The target is RelE from Verrucomicrobiota, the toxin of a bacterial toxin–antitoxin module, though the sequence here may be only one domain of the protein. The site combines strands from both ends of its chain with parts of the neighboring helices.

The target sequence: MRLLLSRKISRKEFGRILPADDLAVLQRTARVVLATPIAGSGLPKGTRLLKAYGTSRSGPKRVIYLLAVAENDLFLLFYRDKNDPLGANATMKNPAFRTQLHRYLDLLQQDIQANAVDPIPLA

The binder is a 120-residue nanobody, numbered sequentially rather than by an antibody scheme, and it starts as: DVQLVESGGGLVQAGGSLGLSCAASGTDISEGVVGWYRQAPGKQREMVATSVTKRFLSYADSAKGRFTISRDNAKNTVYLQMNSLKPEDTAVYYCNYRVSSYTGVTSDYWGQGTQVTVSS

Co-folded model of the target and the binder:
Amino acid sequence: MRLLLSRKISRKEFGRILPADDLAVLQRTARVVLATPIAGSGLPKGTRLLKAYGTSRSGPKRVIYLLAVAENDLFLLFYRDKNDPLGANATMKNPAFRTQLHRYLDLLQQDIQANAVDPIPLA
Amino acid sequence: DVQLVESGGGLVQAGGSLGLSCAASGTDISEGVVGWYRQAPGKQREMVATSVTKRFLSYADSAKGRFTISRDNAKNTVYLQMNSLKPEDTAVYYCNYRVSSYTGVTSDYWGQGTQVTVSS
């Protein structure tokens, strides 16, 4: 199992540097058995959306992953505060969530094409 | 002591095919991103193909439809099948492996390269 960090997405979610506290939240929450599926369509073949919950020093976080089912690998999509509108209402029934999800899937595809995905192995 | 050893390079006529292999040791390639790059004389090294997973693949425009990257994680080996070869494909081909530590520090490893020469 790996945490896969797309550079464009990581830049949007964290800026230039991923803080160590936030990386630790990602490492703790990158677990399929601890995550809640998000129902939806329009995802890349062989993938599912997952939502996870964690806490950093700056408070509670909501994390949205794209699971590559066959490999059991997780692409980070969103890392948001509990009160962020996307974090609070992460469902395909939310138009704002769908719009941002499609934008981030395009960014992920761009980074895959540009060889700009950094894999972090998980224990 | 990560090592990547390419093989399968050689001389082939235009329109022909060639399969490259990259045997990795000192690491588990399932942990990282693997890829093939090439460098022709007087040109910059360019990406040919990468594999983030077995199914999340990427190809340079010049390689699409002709080249296929694959990986066998159990054998710790990366492959590049090259079909419909052109003289423009003549280059040294390098295997690449990229992985990040738990602290997010990214490391890149390179093989020594294998020469591919496509004659007209």

Every structure and outcome here is computed, and none has been measured.

At the start, the binder's CDR1 and CDR2 make backbone hydrogen bonds to the target's Arg2. CDR2 also rests against the target's Phe75, Ile112 and Gln113, while CDR3 follows the stretch from Asn115 to Pro121. Each variant is compared with the baseline, meaning the best design so far.

The first variant pairs Thr53→Gln with Tyr59→His, both in CDR2. By the model's reckoning, it is a far weaker binder than the baseline. The binder's Thr53 sits against the target's Glu71, while Tyr59 has no steady partner. The variant cannot be placed with confidence, so there are no new contacts to read. Glutamine may be too long for the spot, but either swap could be responsible.

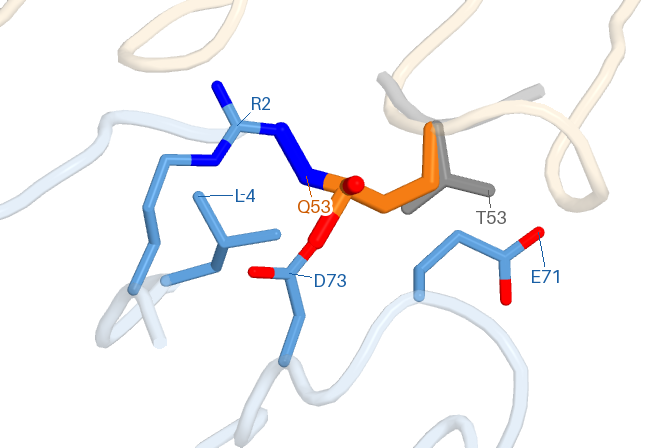
Thr53→Gln near the target's Arg2, Leu4, Glu71 and Asp73, with the old side chain gray, the new one orange and target residues blue. Throughout, dashed lines are the polar contacts of just the one model drawn; the text follows the consensus of the predictions, so the two can differ.

With Glu31→Arg and Val33→Ile in CDR1, predicted affinity increases. Arg31 gives up the glutamate's contact with the target's Pro121 and only grazes Arg2 and Pro119. Ile33 keeps the valine's contact with the target's Pro119 and also reaches Val117, a natural use for an extra carbon on a nonpolar patch. The binder's Arg98 shifts too, gaining Pro119 but losing a salt bridge to Asp118, which now hydrogen-bonds to the binder's Thr106. Neither swap is tested alone, and both enter the baseline.

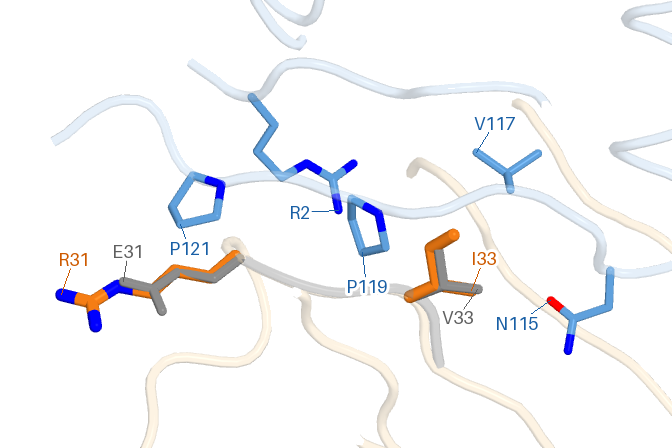
Glu31→Arg and Val33→Ile with the target's Arg2, Asn115, Val117, Pro119 and Pro121.

In the model, the CDR3 swap Arg98→Met appears highly detrimental to binding. The arginine hydrogen-bonds to the backbone of the target's Asn115 and leans on Pro119, whereas methionine only skims that region. Removing a positive charge near the target's Arg7 might sound attractive, but methionine cannot donate a side-chain hydrogen bond, and that probably matters more.

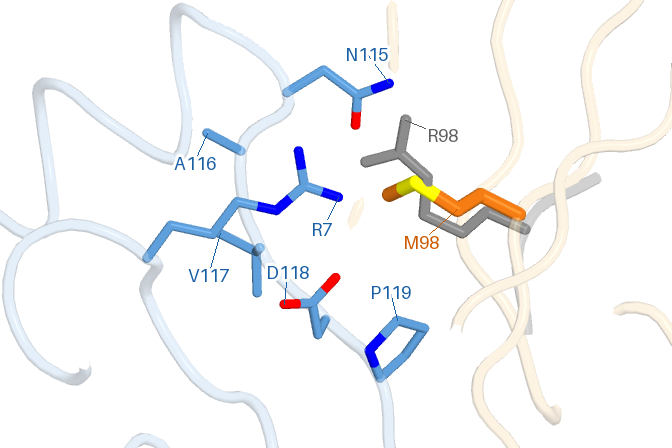
Arg98→Met with the target's Arg7 and the stretch from Asn115 to Pro119.

For this binder, Val52→Gln in CDR2 together with Arg98→Thr is predicted to hinder binding severely. The binder's Val52 touches the target's Phe75 and makes a backbone hydrogen bond to Arg2. No reliable complex emerges for the variant. Glutamine brings a polar group to an aromatic surface, and threonine is probably too short to reach the target backbone as Arg98 does, so both are suspects.

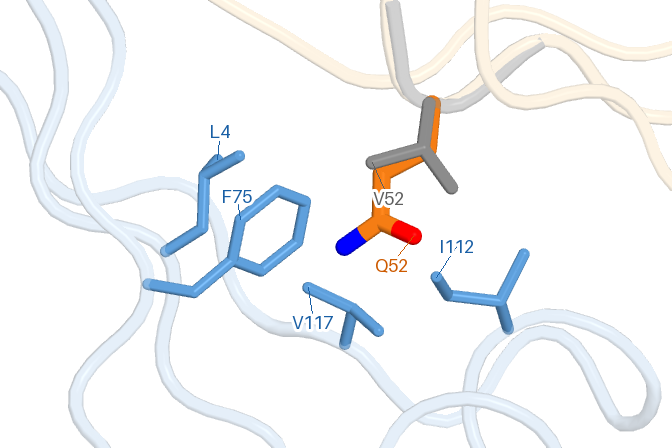
Val52→Gln, with the variant laid onto the earlier design's pose, beside the target's Leu4, Phe75, Ile112 and Val117.

Ser58→Arg, in CDR2, makes a much weaker binder by the model's estimate. The serine hydrogen-bonds to both the backbone and the side chain of the target's Gln113. Arginine spreads across Gln109, Ile112 and Gln113 but makes neither bond. Although new contacts appear elsewhere, the result suggests that a small, well-placed hydroxyl is worth more here than broad coverage.

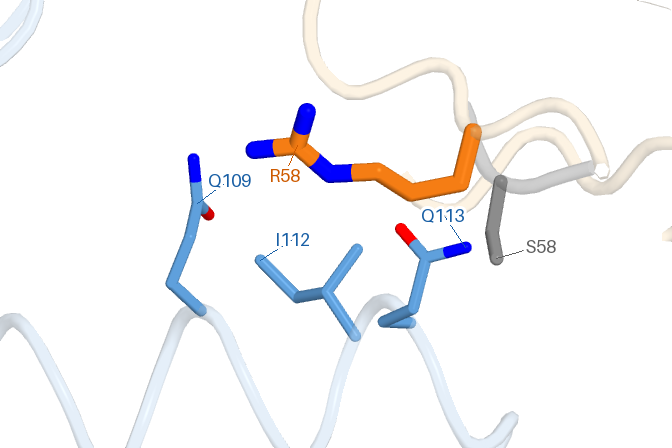
Ser58→Arg with the target's Gln109, Ile112 and Gln113.

When Thr50→Ser and Thr53→Glu are combined in CDR2, computed affinity falls sharply. The two threonines rest on the target's Asn115 and Glu71 respectively, and the variant has no trustworthy pose. Serine removes a methyl group at the first contact, while glutamate puts a negative charge near the target's Glu71 and Asp73. Repulsion is a plausible cause, though the pair does not isolate it.

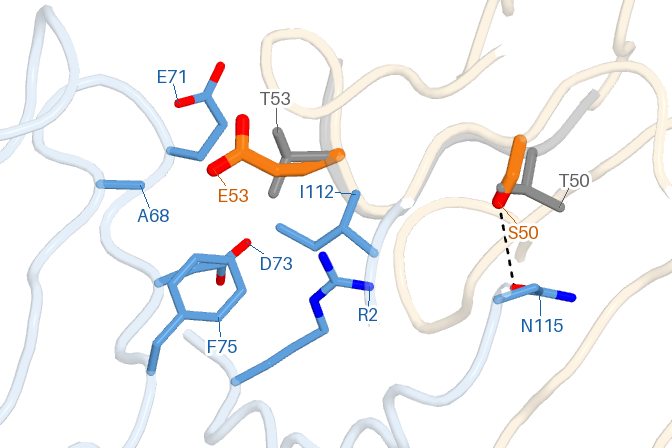
Thr50→Ser and Thr53→Glu among target residues including Glu71, Asp73, Phe75 and Asn115.

Thr106→Tyr, in CDR3, appears very damaging to predicted binding. The binder's threonine hydrogen-bonds to the target's Asp118, and with tyrosine the model cannot settle on a complex. Both have a hydroxyl, but tyrosine carries it at the far end of a large ring, where it probably cannot serve the same partner.

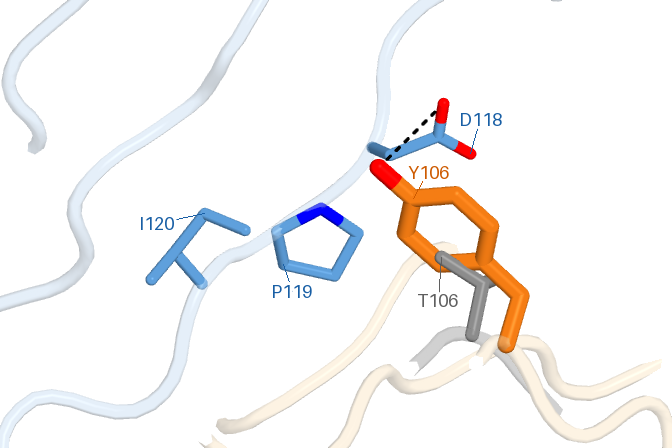
Thr106→Tyr with the target's Asp118, Pro119 and Ile120.

Ser30→Thr, in CDR1, is about binding-neutral in the prediction. Either residue just brushes the target's Arg2, so the added methyl group seems to have little to gain or disturb. The baseline keeps serine.

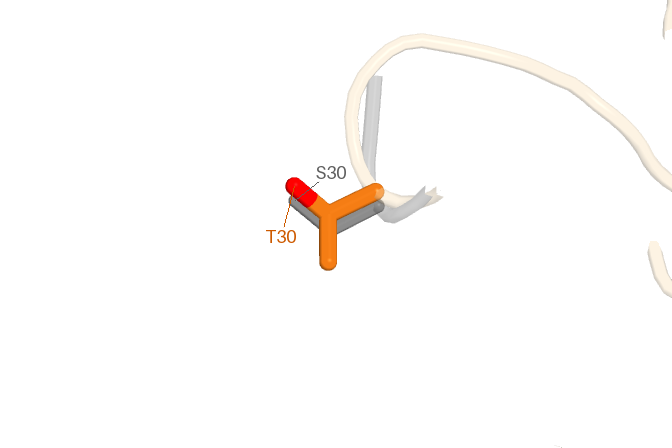
Ser30→Thr, with no target residue close enough to be drawn.

The model rates the CDR3 pair Val99→Ile and Ser100→Glu as a far weaker binder than the baseline. The binder's Val99 lightly touches the target's Pro119, while Ser100 pairs backbone to backbone with that proline and rests against Ile120. The variant's placement is uncertain. Larger side chains might disrupt this close pairing, and the glutamate might be repelled by the target's Asp118.

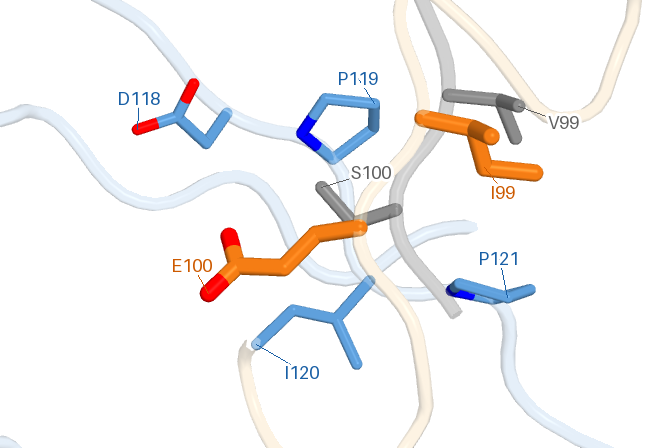
Val99→Ile and Ser100→Glu with the target's Asp118 through Pro121.

With Arg98→Lys, modelled affinity goes up. Lysine keeps the hydrogen bond to the backbone of the target's Asn115 and adds bonds to that residue's side chain and to the Val117 backbone, though the Pro119 contact drops away. The binder's Tyr59 also gains a backbone hydrogen bond to the target's Gln113. Lysine is still a positive charge near the target's Arg7, so, taken with the methionine result, this points to a long hydrogen-bond donor, with lysine's compact tip perhaps fitting best. Lys98 joins the baseline.

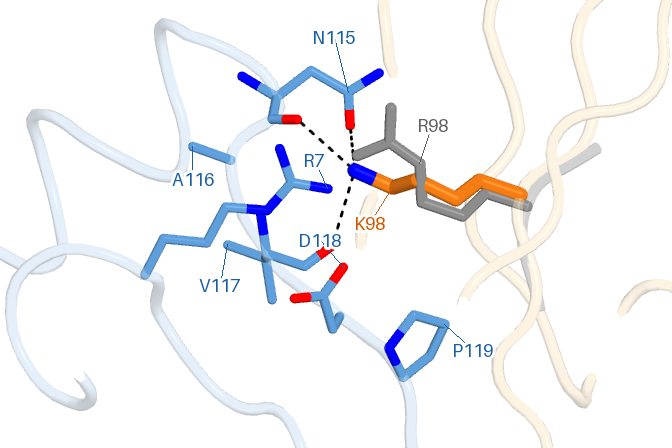
Arg98→Lys with the target's Arg7 and Asn115 through Pro119.

Together, Gly32→Glu in CDR1 and Thr106→Asn appear strongly detrimental to computed binding. The binder's Gly32 makes a backbone hydrogen bond to the target's Arg2, and Thr106 bonds to Asp118. A glutamate near an arginine looks promising, yet the model finds no convincing arrangement. There may be no room for a side chain at 32, or asparagine may be a poor stand-in at 106.

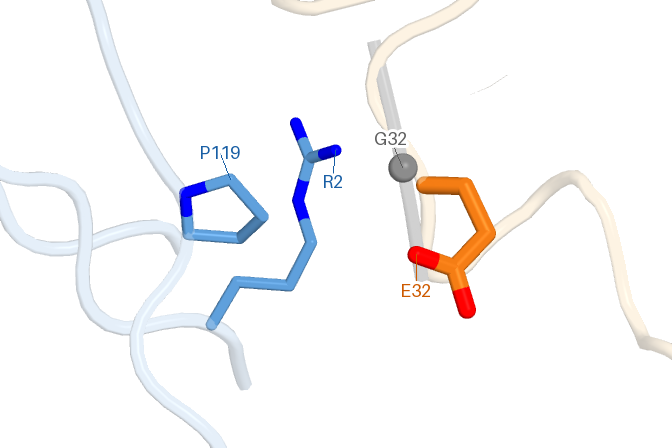
Gly32→Glu with the target's Arg2 and Pro119.

Phe56→Leu in CDR2, combined with Tyr102→Leu in CDR3, is predicted to help binding. Leu56 keeps the ring's contacts with the target's Phe75 and Ile112 but lets go of Pro44 and Thr47. Leu102 keeps a backbone hydrogen bond to the target's Gln27 and loses Pro121 and Leu122. Meanwhile, the binder's Arg31 settles against Pro121, Lys98 reaches Pro119, and Ser58 trades its bonds to Gln113 for one to the Ile112 backbone. The leucines' own contacts do not explain the gain, which may come from this resettling. Both are carried forward.

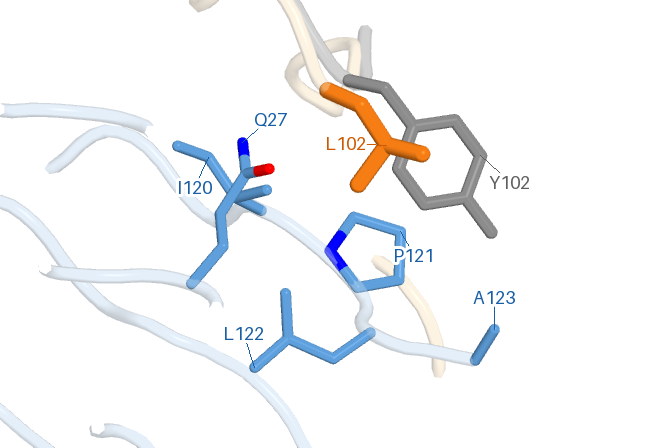
Tyr102→Leu with the target's Gln27 and Ile120 through Ala123.

By the model's reckoning, Val99→Ser gives a far weaker binder. In the current baseline, the valine sits against the target's Pro121, whereas serine only grazes Pro119. A new salt bridge from the binder's Lys98 to the target's Asp118 does not make up the difference. The proline ring likely needs a nonpolar partner.

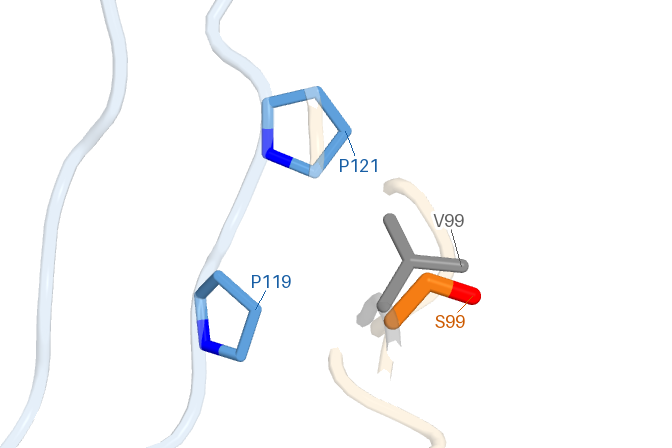
Val99→Ser with the target's Pro119 and Pro121.

With Ser101→Tyr and Leu102→Pro in CDR3, predicted affinity decreases. Tyrosine, like serine, makes only glancing contact with the target's Ile120, and the backbone bond from position 102 to the target's Gln27 survives. The contacts therefore offer no explanation, although proline could be constraining the loop.

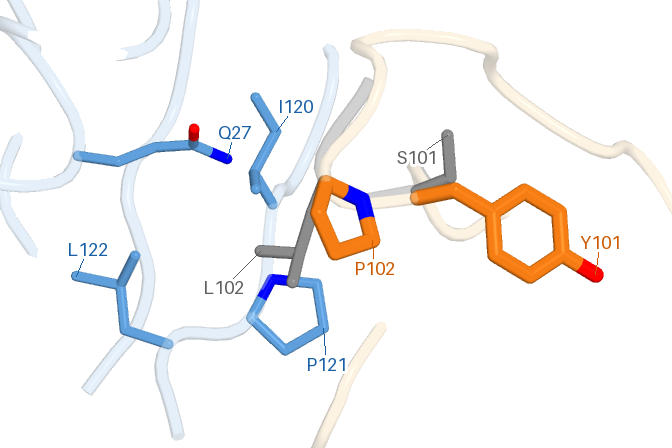
Ser101→Tyr and Leu102→Pro with the target's Gln27, Ile120, Pro121 and Leu122.

Thr53→Ser appears beneficial to binding in the model. By now the threonine both touches and hydrogen-bonds to the target's Glu71, while serine only brushes Arg2, Glu71 and Asp73. Looser contact is no obvious reason for a gain. The spot may simply be cramped, which would also fit the earlier variants carrying glutamine or glutamate here. Ser53 enters the baseline.

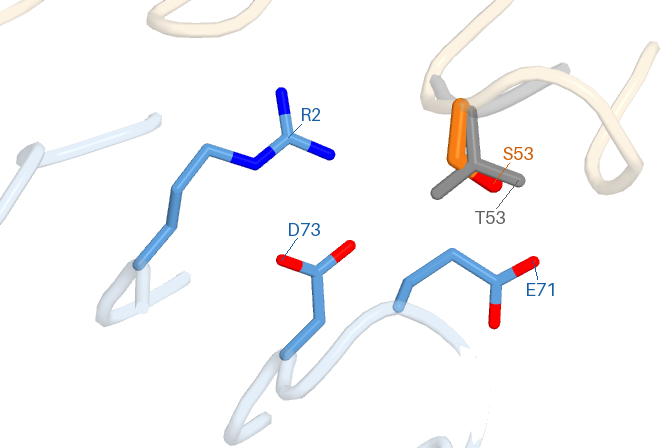
Thr53→Ser with the target's Arg2, Glu71 and Asp73.

For this binder, the CDR2 pair Arg55→Gly and Ser58→Thr greatly hinders predicted binding. The binder's Arg55 forms a salt bridge with the target's Glu71, and Ser58 bonds to the Ile112 backbone. In the variant, these positions land on a different part of the target, with Gly55 faintly touching Gly15 and Arg16, and Thr58 skimming Leu18 through Ala20. Losing the salt bridge or crowding position 58 could each have dislodged the loop.

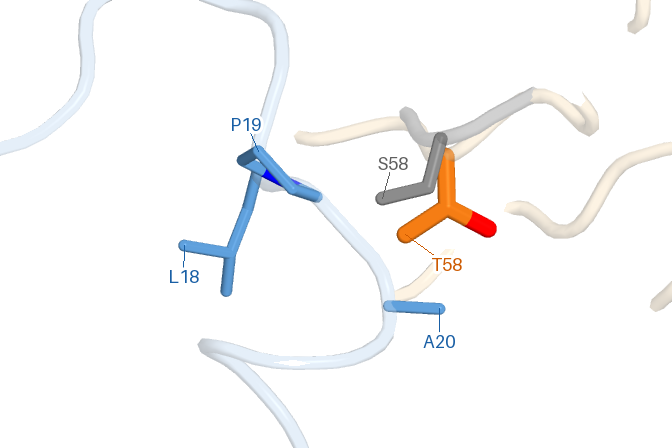
Ser58→Thr, with the old binder laid onto the new pose, beside the target's Leu18, Pro19 and Ala20.

The best design overall carries Glu31→Arg, Val33→Ile, Thr53→Ser, Phe56→Leu, Arg98→Lys and Tyr102→Leu. It is predicted to bind far better than the starting nanobody, with a confidently modelled interface.

Its sequence: DVQLVESGGGLVQAGGSLGLSCAASGTDISRGIVGWYRQAPGKQREMVATSVSKRLLSYADSAKGRFTISRDNAKNTVYLQMNSLKPEDTAVYYCNYKVSSLTGVTSDYWGQGTQVTVSS

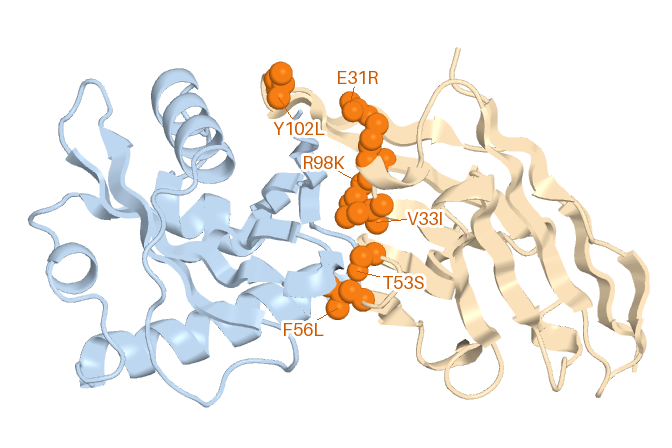
The whole final complex, with the target pale blue, the binder pale orange and side chains that differ from the start as orange spheres.

Above all, the predictions favor a close fit to the target's Asn115–Pro121 stretch. Single swaps support lysine at binder position 98 to bond with Asn115 and Val117, nonpolar valine at 99 against Pro121, and compact threonine at 106 for Asp118. In CDR2, they support serine at 58, by Ile112 and Gln113, and serine at 53, by Glu71.

On the less direct evidence of paired swaps, the model favors Arg31 with Ile33 over the target's prolines, and Leu56 against Phe75 and Ile112 together with Leu102 by Gln27. It also favors keeping the binder's Gly32, Val52 and Ser100, whose backbones bond to the target, and Arg55 opposite Glu71. The changes it disfavors are bulk at 58 or 106, a polar residue at 99, the loss of the long donor at 98 and, more tentatively, long side chains at 32, 53 or 100.